Client: The target is the phage head closure protein from Carnobacterium.

Target sequence: MKPRAYEPLNDGLLEYGTIKTVRDANNKIDKTADPFNKVGELFFNFINTRQGDYEQYGGKTQIVDEKVKTYFDNGVQKSHKVRIEGVEYDITAVDPDANRIFMYWYLTKVGEAQYV

Starting minibinder: GRPPFRPDRRVFRAMQDLVLEIVEEAEDDDPRLLPFLINAALSRKVEAVPTSEEELMAQVEEVAREKLPEFQAERARRARQ

A model of the two together, with the target as the first chain:
Amino acid sequence: MKPRAYEPLNDGLLEYGTIKTVRDANNKIDKTADPFNKVGELFFNFINTRQGDYEQYGGKTQIVDEKVKTYFDNGVQKSHKVRIEGVEYDITAVDPDANRIFMYWYLTKVGEAQYV
Amino acid sequence: GRPPFRPDRRVFRAMQDLVLEIVEEAEDDDPRLLPFLINAALSRKVEAVPTSEEELMAQVEEVAREKLPEFQAERARRARQ
């Protein structure tokens, strides 16, 4: 049986975009400007994180702090940053489903001291 | 003017359900159409900020109905290549 194509995603809104340091005319960092440049915005649902998700990426221990589901979007890249309710994340992985209806995102929180 | 309308979980569901109704009405079974239109409806610019659920849903419908034939035309154009 094929899964149904429709499932409303109403936990919130996810933004993804690029980070570009804003500089003034003297080539100095403008600390008053938000460096985040939104590329897209998507409805999402949180998905329960399984314990194994913490240990399986690229031969390194990578923390997956959130797993989310969105509809398929062709604009996201692994180099983008994600913001959900003001919290910023790196993209560990994005996995489209076989029919390219949904995508599953594996996210690691940034902006905290993470020295391991 | 009136304060902006702040959607909640029920309204997020309603926006997506409305787009689904439009897709089903069009009888186009391309699996990419629904995700495309849902995402397009969300990306609408702030210049016409809604002050009620009714205004928001009208904007969602307008965008979905505008973008649907654009999707179909682009699909047809690429198929000729």

Consultant: Every structure and outcome here is computed, and none has been checked by experiment.

Client: The first variant is Arg13Ile, in the binder's first helix. What happens?

Consultant: Arg13 rests against target Pro8 and Asn10. The variant is predicted to bind far worse than the start, our reference. No reliable pose emerges; perhaps a short, branched side chain cannot reach along that target loop.

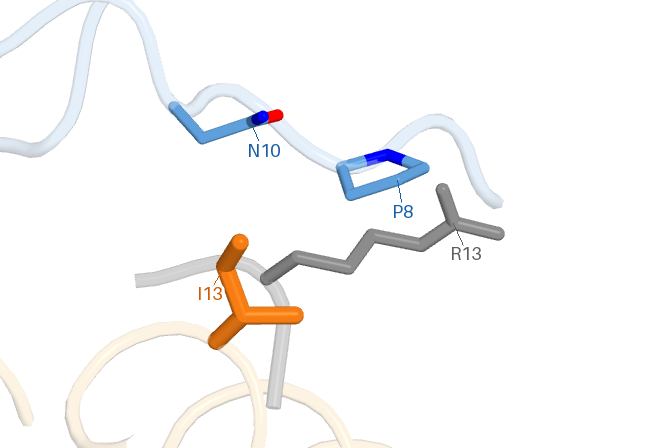
Arg13Ile overlaid on the reference pose, with the old side chain gray, the new one orange, and target Pro8 and Asn10 blue. Here and below, any dashes link polar atoms that lie close in one sampled model; the text counts only contacts that most of the models share.

Client: What about Phe12Pro, next door?

Consultant: Phe12 covers target Asn10, Gly12, Leu13 and Phe43. This scores below the reference. Proline keeps only the Phe43 contact and, lacking a backbone NH, probably strains the helix.

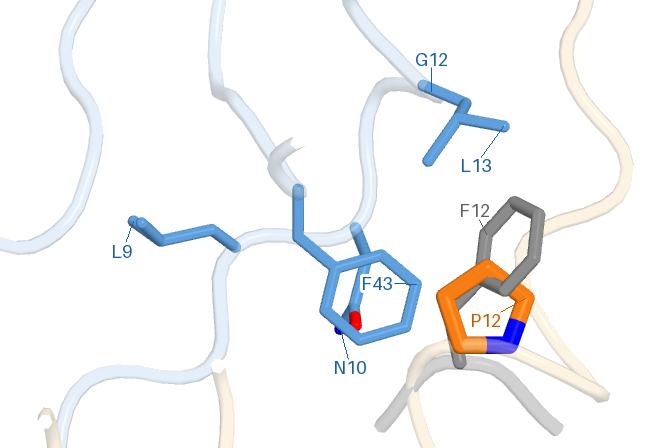
Phe12Pro beside target Asn10, Gly12, Leu13 and Phe43.

Client: And Arg9Leu with Leu42Met?

Consultant: Arg9, in the first helix, touches target Asn10; binder Leu42, in the second, meets target Leu13, Glu41, Leu42 and Phe43. Predicted binding is far worse. The binder has no dependable placement, and neither edit can be blamed alone.

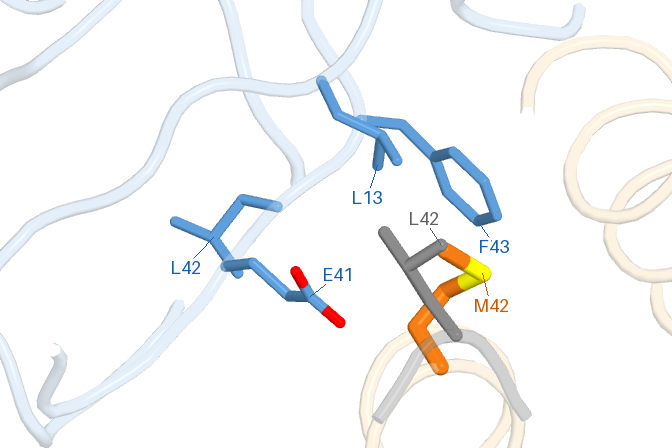
Leu42Met near target Leu13, Glu41, Leu42 and Phe43.

Client: How do Gln16Val and Ile38Thr fare together?

Consultant: Gln16, in the first helix, contacts target Pro8, Leu9 and Phe43 and hydrogen-bonds to the Leu9 backbone. Ile38, in the second, lies against target Phe43 and Tyr71. The pair scores far below the reference, without a settled pose. Losing a hydrogen bond, nonpolar packing or both could explain it.

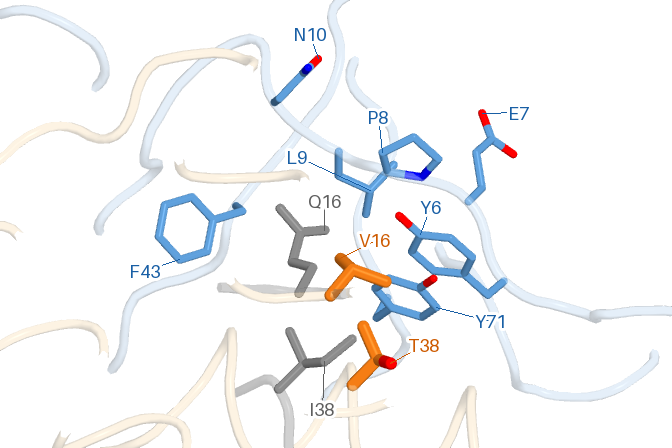
Gln16Val and Ile38Thr with target Pro8, Leu9, Phe43 and Tyr71.

Client: What of Arg9His plus Pro35Phe?

Consultant: Arg9 touches target Asn10, while Pro35, in the second helix, meets target Tyr71 and Ile101. This variant is predicted to bind much worse, and its placement is uncertain. Phenylalanine may crowd the site, but the two effects cannot be separated.

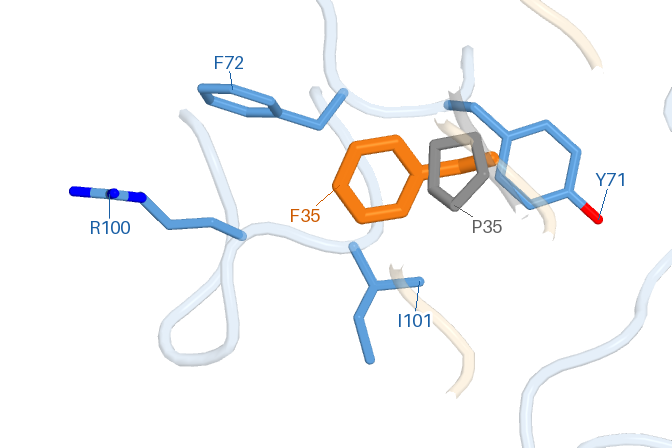
Pro35Phe near target Tyr71 and Ile101.

Client: And Gln16Trp alone?

Consultant: Gln16 holds the backbone of target Leu9, beside Pro8 and Phe43. The variant falls far below the reference, with no trustworthy pose. A bulky indole probably cannot match the slender amide's fit and hydrogen bonding.

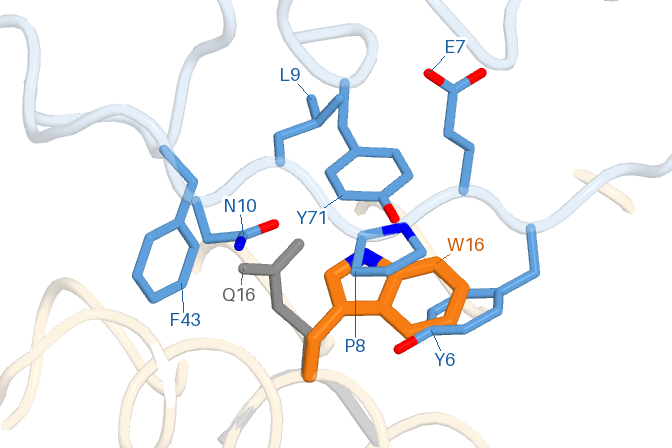
Gln16Trp overlaid on the reference pose near target Pro8, Leu9 and Phe43.

Client: What does Phe12Gln do?

Consultant: It replaces the ring covering target Asn10, Gly12, Leu13 and Phe43. This scores above the reference and takes its place. Gln12 keeps all but Asn10, while a few contacts elsewhere disappear, including binder Pro35 with target Ile101. The contacts do not explain the gain.

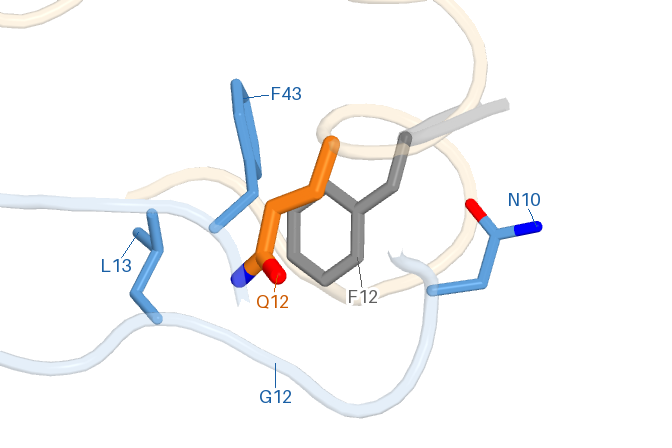
Phe12Gln beside target Asn10, Gly12, Leu13 and Phe43.

Client: How about Arg9Ser with Gln16Val?

Consultant: Arg9 now hydrogen-bonds to the backbone of target Asp11, and Gln16 to that of target Leu9. Binding is predicted to be far worse, with no clear pose. Valine cannot form a side-chain hydrogen bond and serine has little reach, so either may contribute.

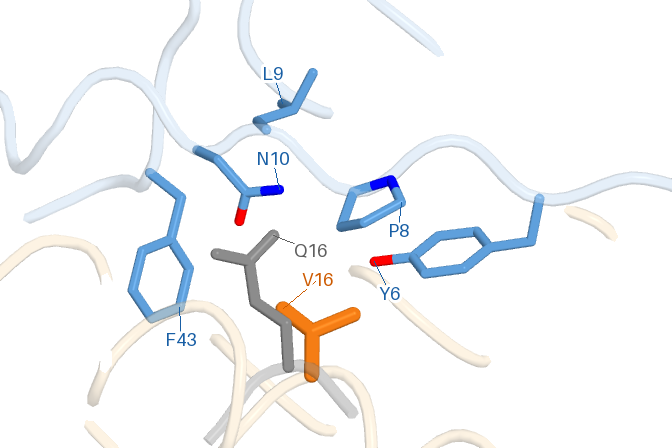
Gln16Val overlaid on the reference pose near target Leu9 and Phe43.

Client: And Arg2Pro with Glu27Gly, in the binder's loops?

Consultant: Arg2 has no lasting target contact, and Glu27 only grazes target Met1. The pair is predicted to bind better and joins the reference. Neither new residue steadily touches the target, so contacts offer no explanation; altered loop shape is one possibility.

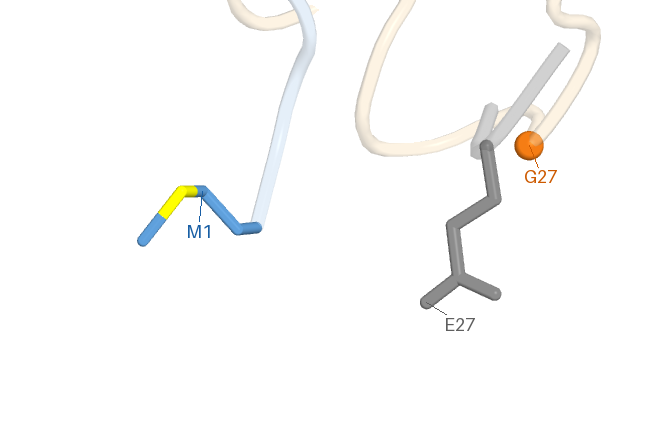
Glu27Gly near target Met1.

Client: What happens with Leu42Ala?

Consultant: Binder Leu42 now sits against target Leu13, Leu42 and Phe43. The variant scores above the reference and is carried forward. Ala42 retains target Leu42 and Phe43. Binder Arg9 gains a salt bridge to target Asp11, and binder Gln12 trades target Leu13 for Asn10 and a hydrogen bond to the Gly12 backbone. The smaller side chain may let the helices seat more favorably.

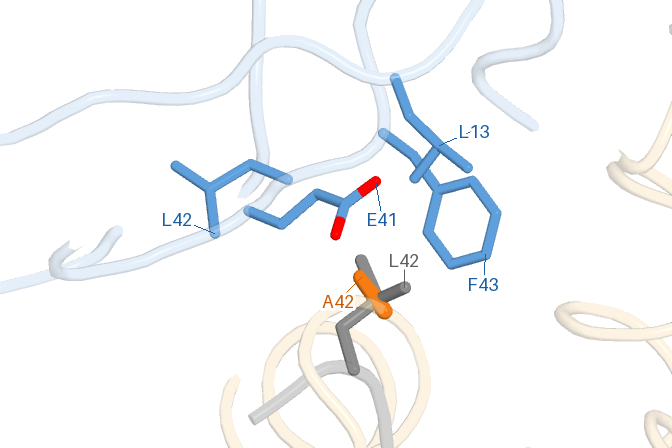
Leu42Ala facing target Leu13, Glu41, Leu42 and Phe43.

Client: And Arg9Lys?

Consultant: Arg9 touches target Asn10 and pairs with Asp11. Predicted binding is essentially unchanged, so the reference stays. Lysine makes both contacts, suggesting that either long, positive side chain serves.

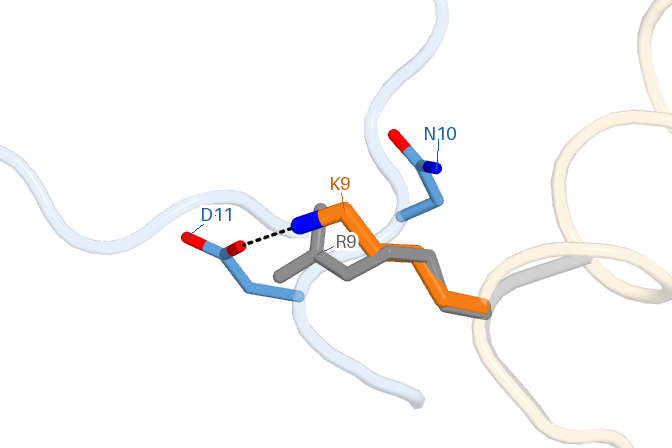
Arg9Lys beside target Asn10 and Asp11.

Client: How does Ile38His fare?

Consultant: Ile38 nestles among target Tyr6, Phe43 and Tyr71. Histidine scores far below the reference and leaves the pose unresolved. This aromatic cluster probably prefers an aliphatic side chain to a polar ring.

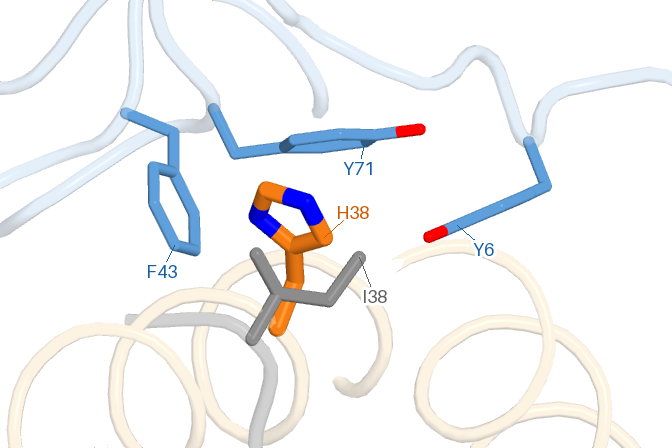
Ile38His among target Tyr6, Phe43 and Tyr71.

Client: What about Ala42Gly?

Consultant: Ala42 contacts target Leu42 and Phe43. The result is about level with the reference, which keeps alanine. Glycine merely brushes target Leu13, Glu41 and Phe43, but binder Ser43 gains a backbone-to-backbone hydrogen bond with target Glu41, perhaps offsetting the lost packing.

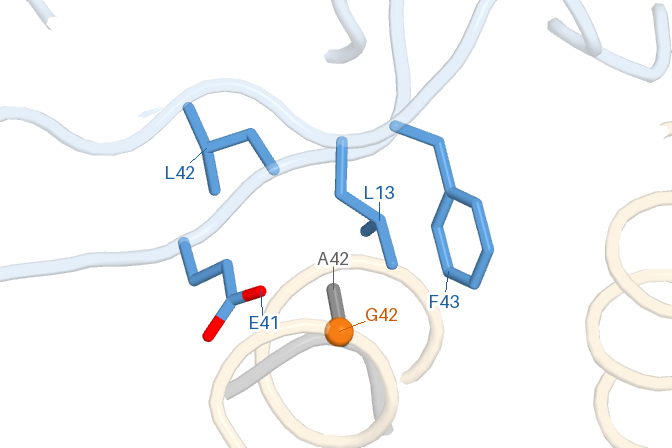
Ala42Gly facing target Leu13, Glu41, Leu42 and Phe43.

Client: And Gln16Ile with Ala42Ser?

Consultant: Gln16 now touches target Tyr6, Pro8, Leu9 and Phe43, hydrogen-bonding to Asn10 and the Leu9 backbone; Ala42 meets target Leu42 and Phe43. The pair is predicted to bind far worse, with no convincing pose. Isoleucine cannot make those bonds, though serine may also cost something.

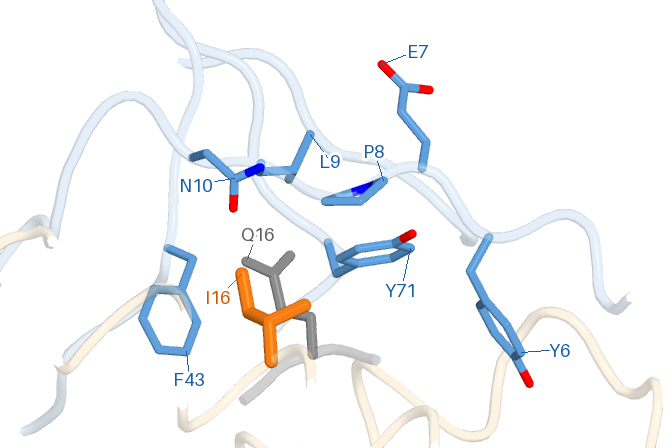
Gln16Ile near target Tyr6, Pro8, Leu9, Asn10 and Phe43.

Client: What does Ala42Thr do?

Consultant: It enlarges the side chain against target Leu42 and Phe43. This scores far below the reference. Threonine touches Phe43 and hydrogen-bonds to the target Glu41 backbone, but binder Arg9 loses its salt bridge and Gln12 its hydrogen bond. As with leucine, extra bulk here seems to disturb the first helix's contacts.

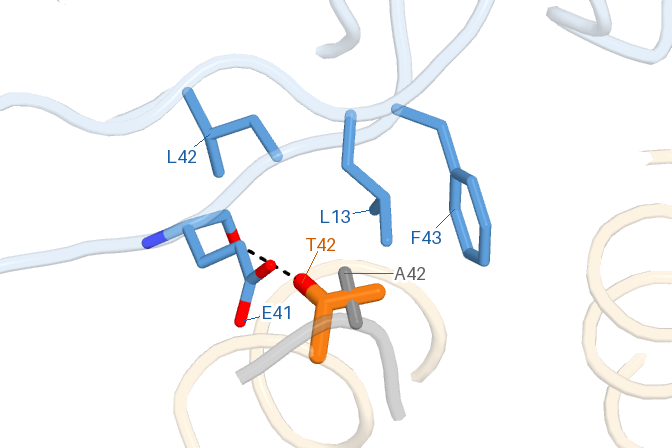
Ala42Thr facing target Glu41, Leu42 and Phe43.

Client: And Gln12Leu?

Consultant: Gln12 meets target Asn10, Gly12 and Phe43, bonding to the Gly12 backbone. The variant scores about the same, and glutamine stays. Leucine loses the hydrogen bond but adds packing against target Leu13, plausibly an even trade.

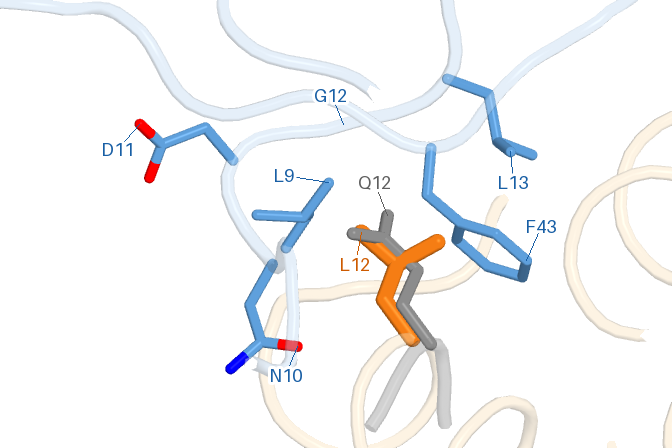
Gln12Leu beside target Asn10, Gly12, Leu13 and Phe43.

Client: What of Gln16Val with Val23Lys?

Consultant: Gln16 hydrogen-bonds to target Leu9 and Asn10, while Val23, further along that helix, skims target Arg4. Predicted binding is much worse. Val16 touches target Tyr6, Pro8 and Phe43 without those bonds, and Lys23 finds no stable partner. Binder Arg9 and Gln12 lose target Asn10, and binder Asp28 loses its hydrogen bond to target Arg4. The missing amide is a likely cause, though the edits are not separated.

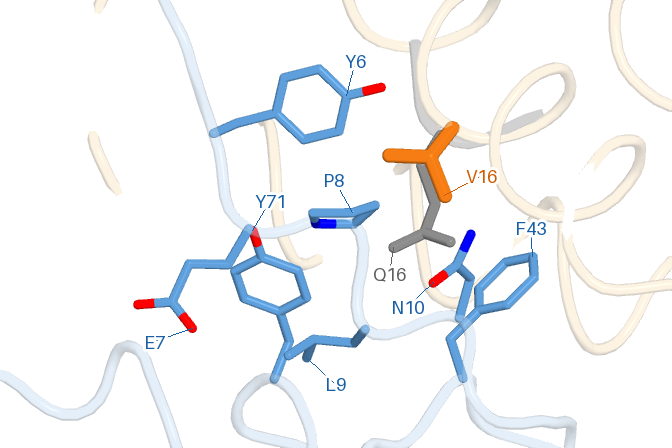
Gln16Val near target Tyr6, Pro8, Leu9, Asn10 and Phe43.

Client: Which design ranks highest overall?

Consultant: The one carrying Arg2Pro, Phe12Gln, Glu27Gly and Leu42Ala. It is predicted to bind far better than the start, with a confidently modelled interface.

Its sequence: GPPPFRPDRRVQRAMQDLVLEIVEEAGDDDPRLLPFLINAAASRKVEAVPTSEEELMAQVEEVAREKLPEFQAERARRARQ

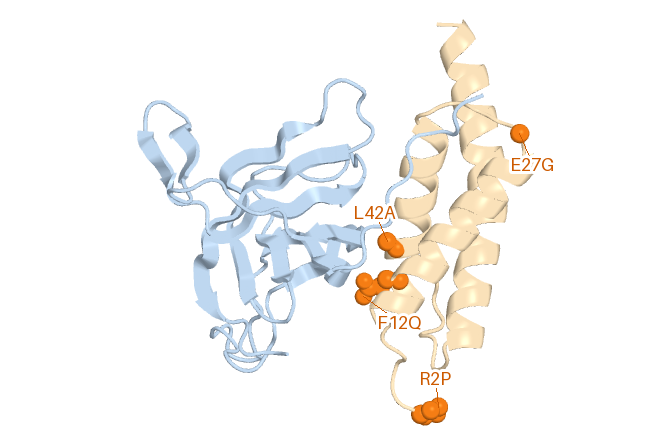
The final complex, with the target pale blue, the binder pale orange and side chains that differ from the start as orange spheres.

Client: What does this target want from a binder?

Consultant: The predictions favor two helices that cover target Tyr6, Phe43 and Tyr71 and offer polar partners to the stretch from Leu9 to Gly12. On the binder, they favor glutamine at 16 for hydrogen bonding, nonpolar isoleucine at 38, arginine at 13, and arginine or lysine at 9 opposite target Asp11. Position 12 takes glutamine or leucine, and 42 is best kept tiny, as alanine or glycine. Binder Asp17, Leu20 and Leu34 also engage target Tyr6, while Pro35 and Asn39 meet target Tyr71 and Phe72, though no variant isolates their contributions.

The predictions argue against proline at 12, isoleucine at 13, histidine at 38 and larger side chains at 42. They also argue against hydrophobic replacements for Gln16: every variant carrying one scores far below its reference.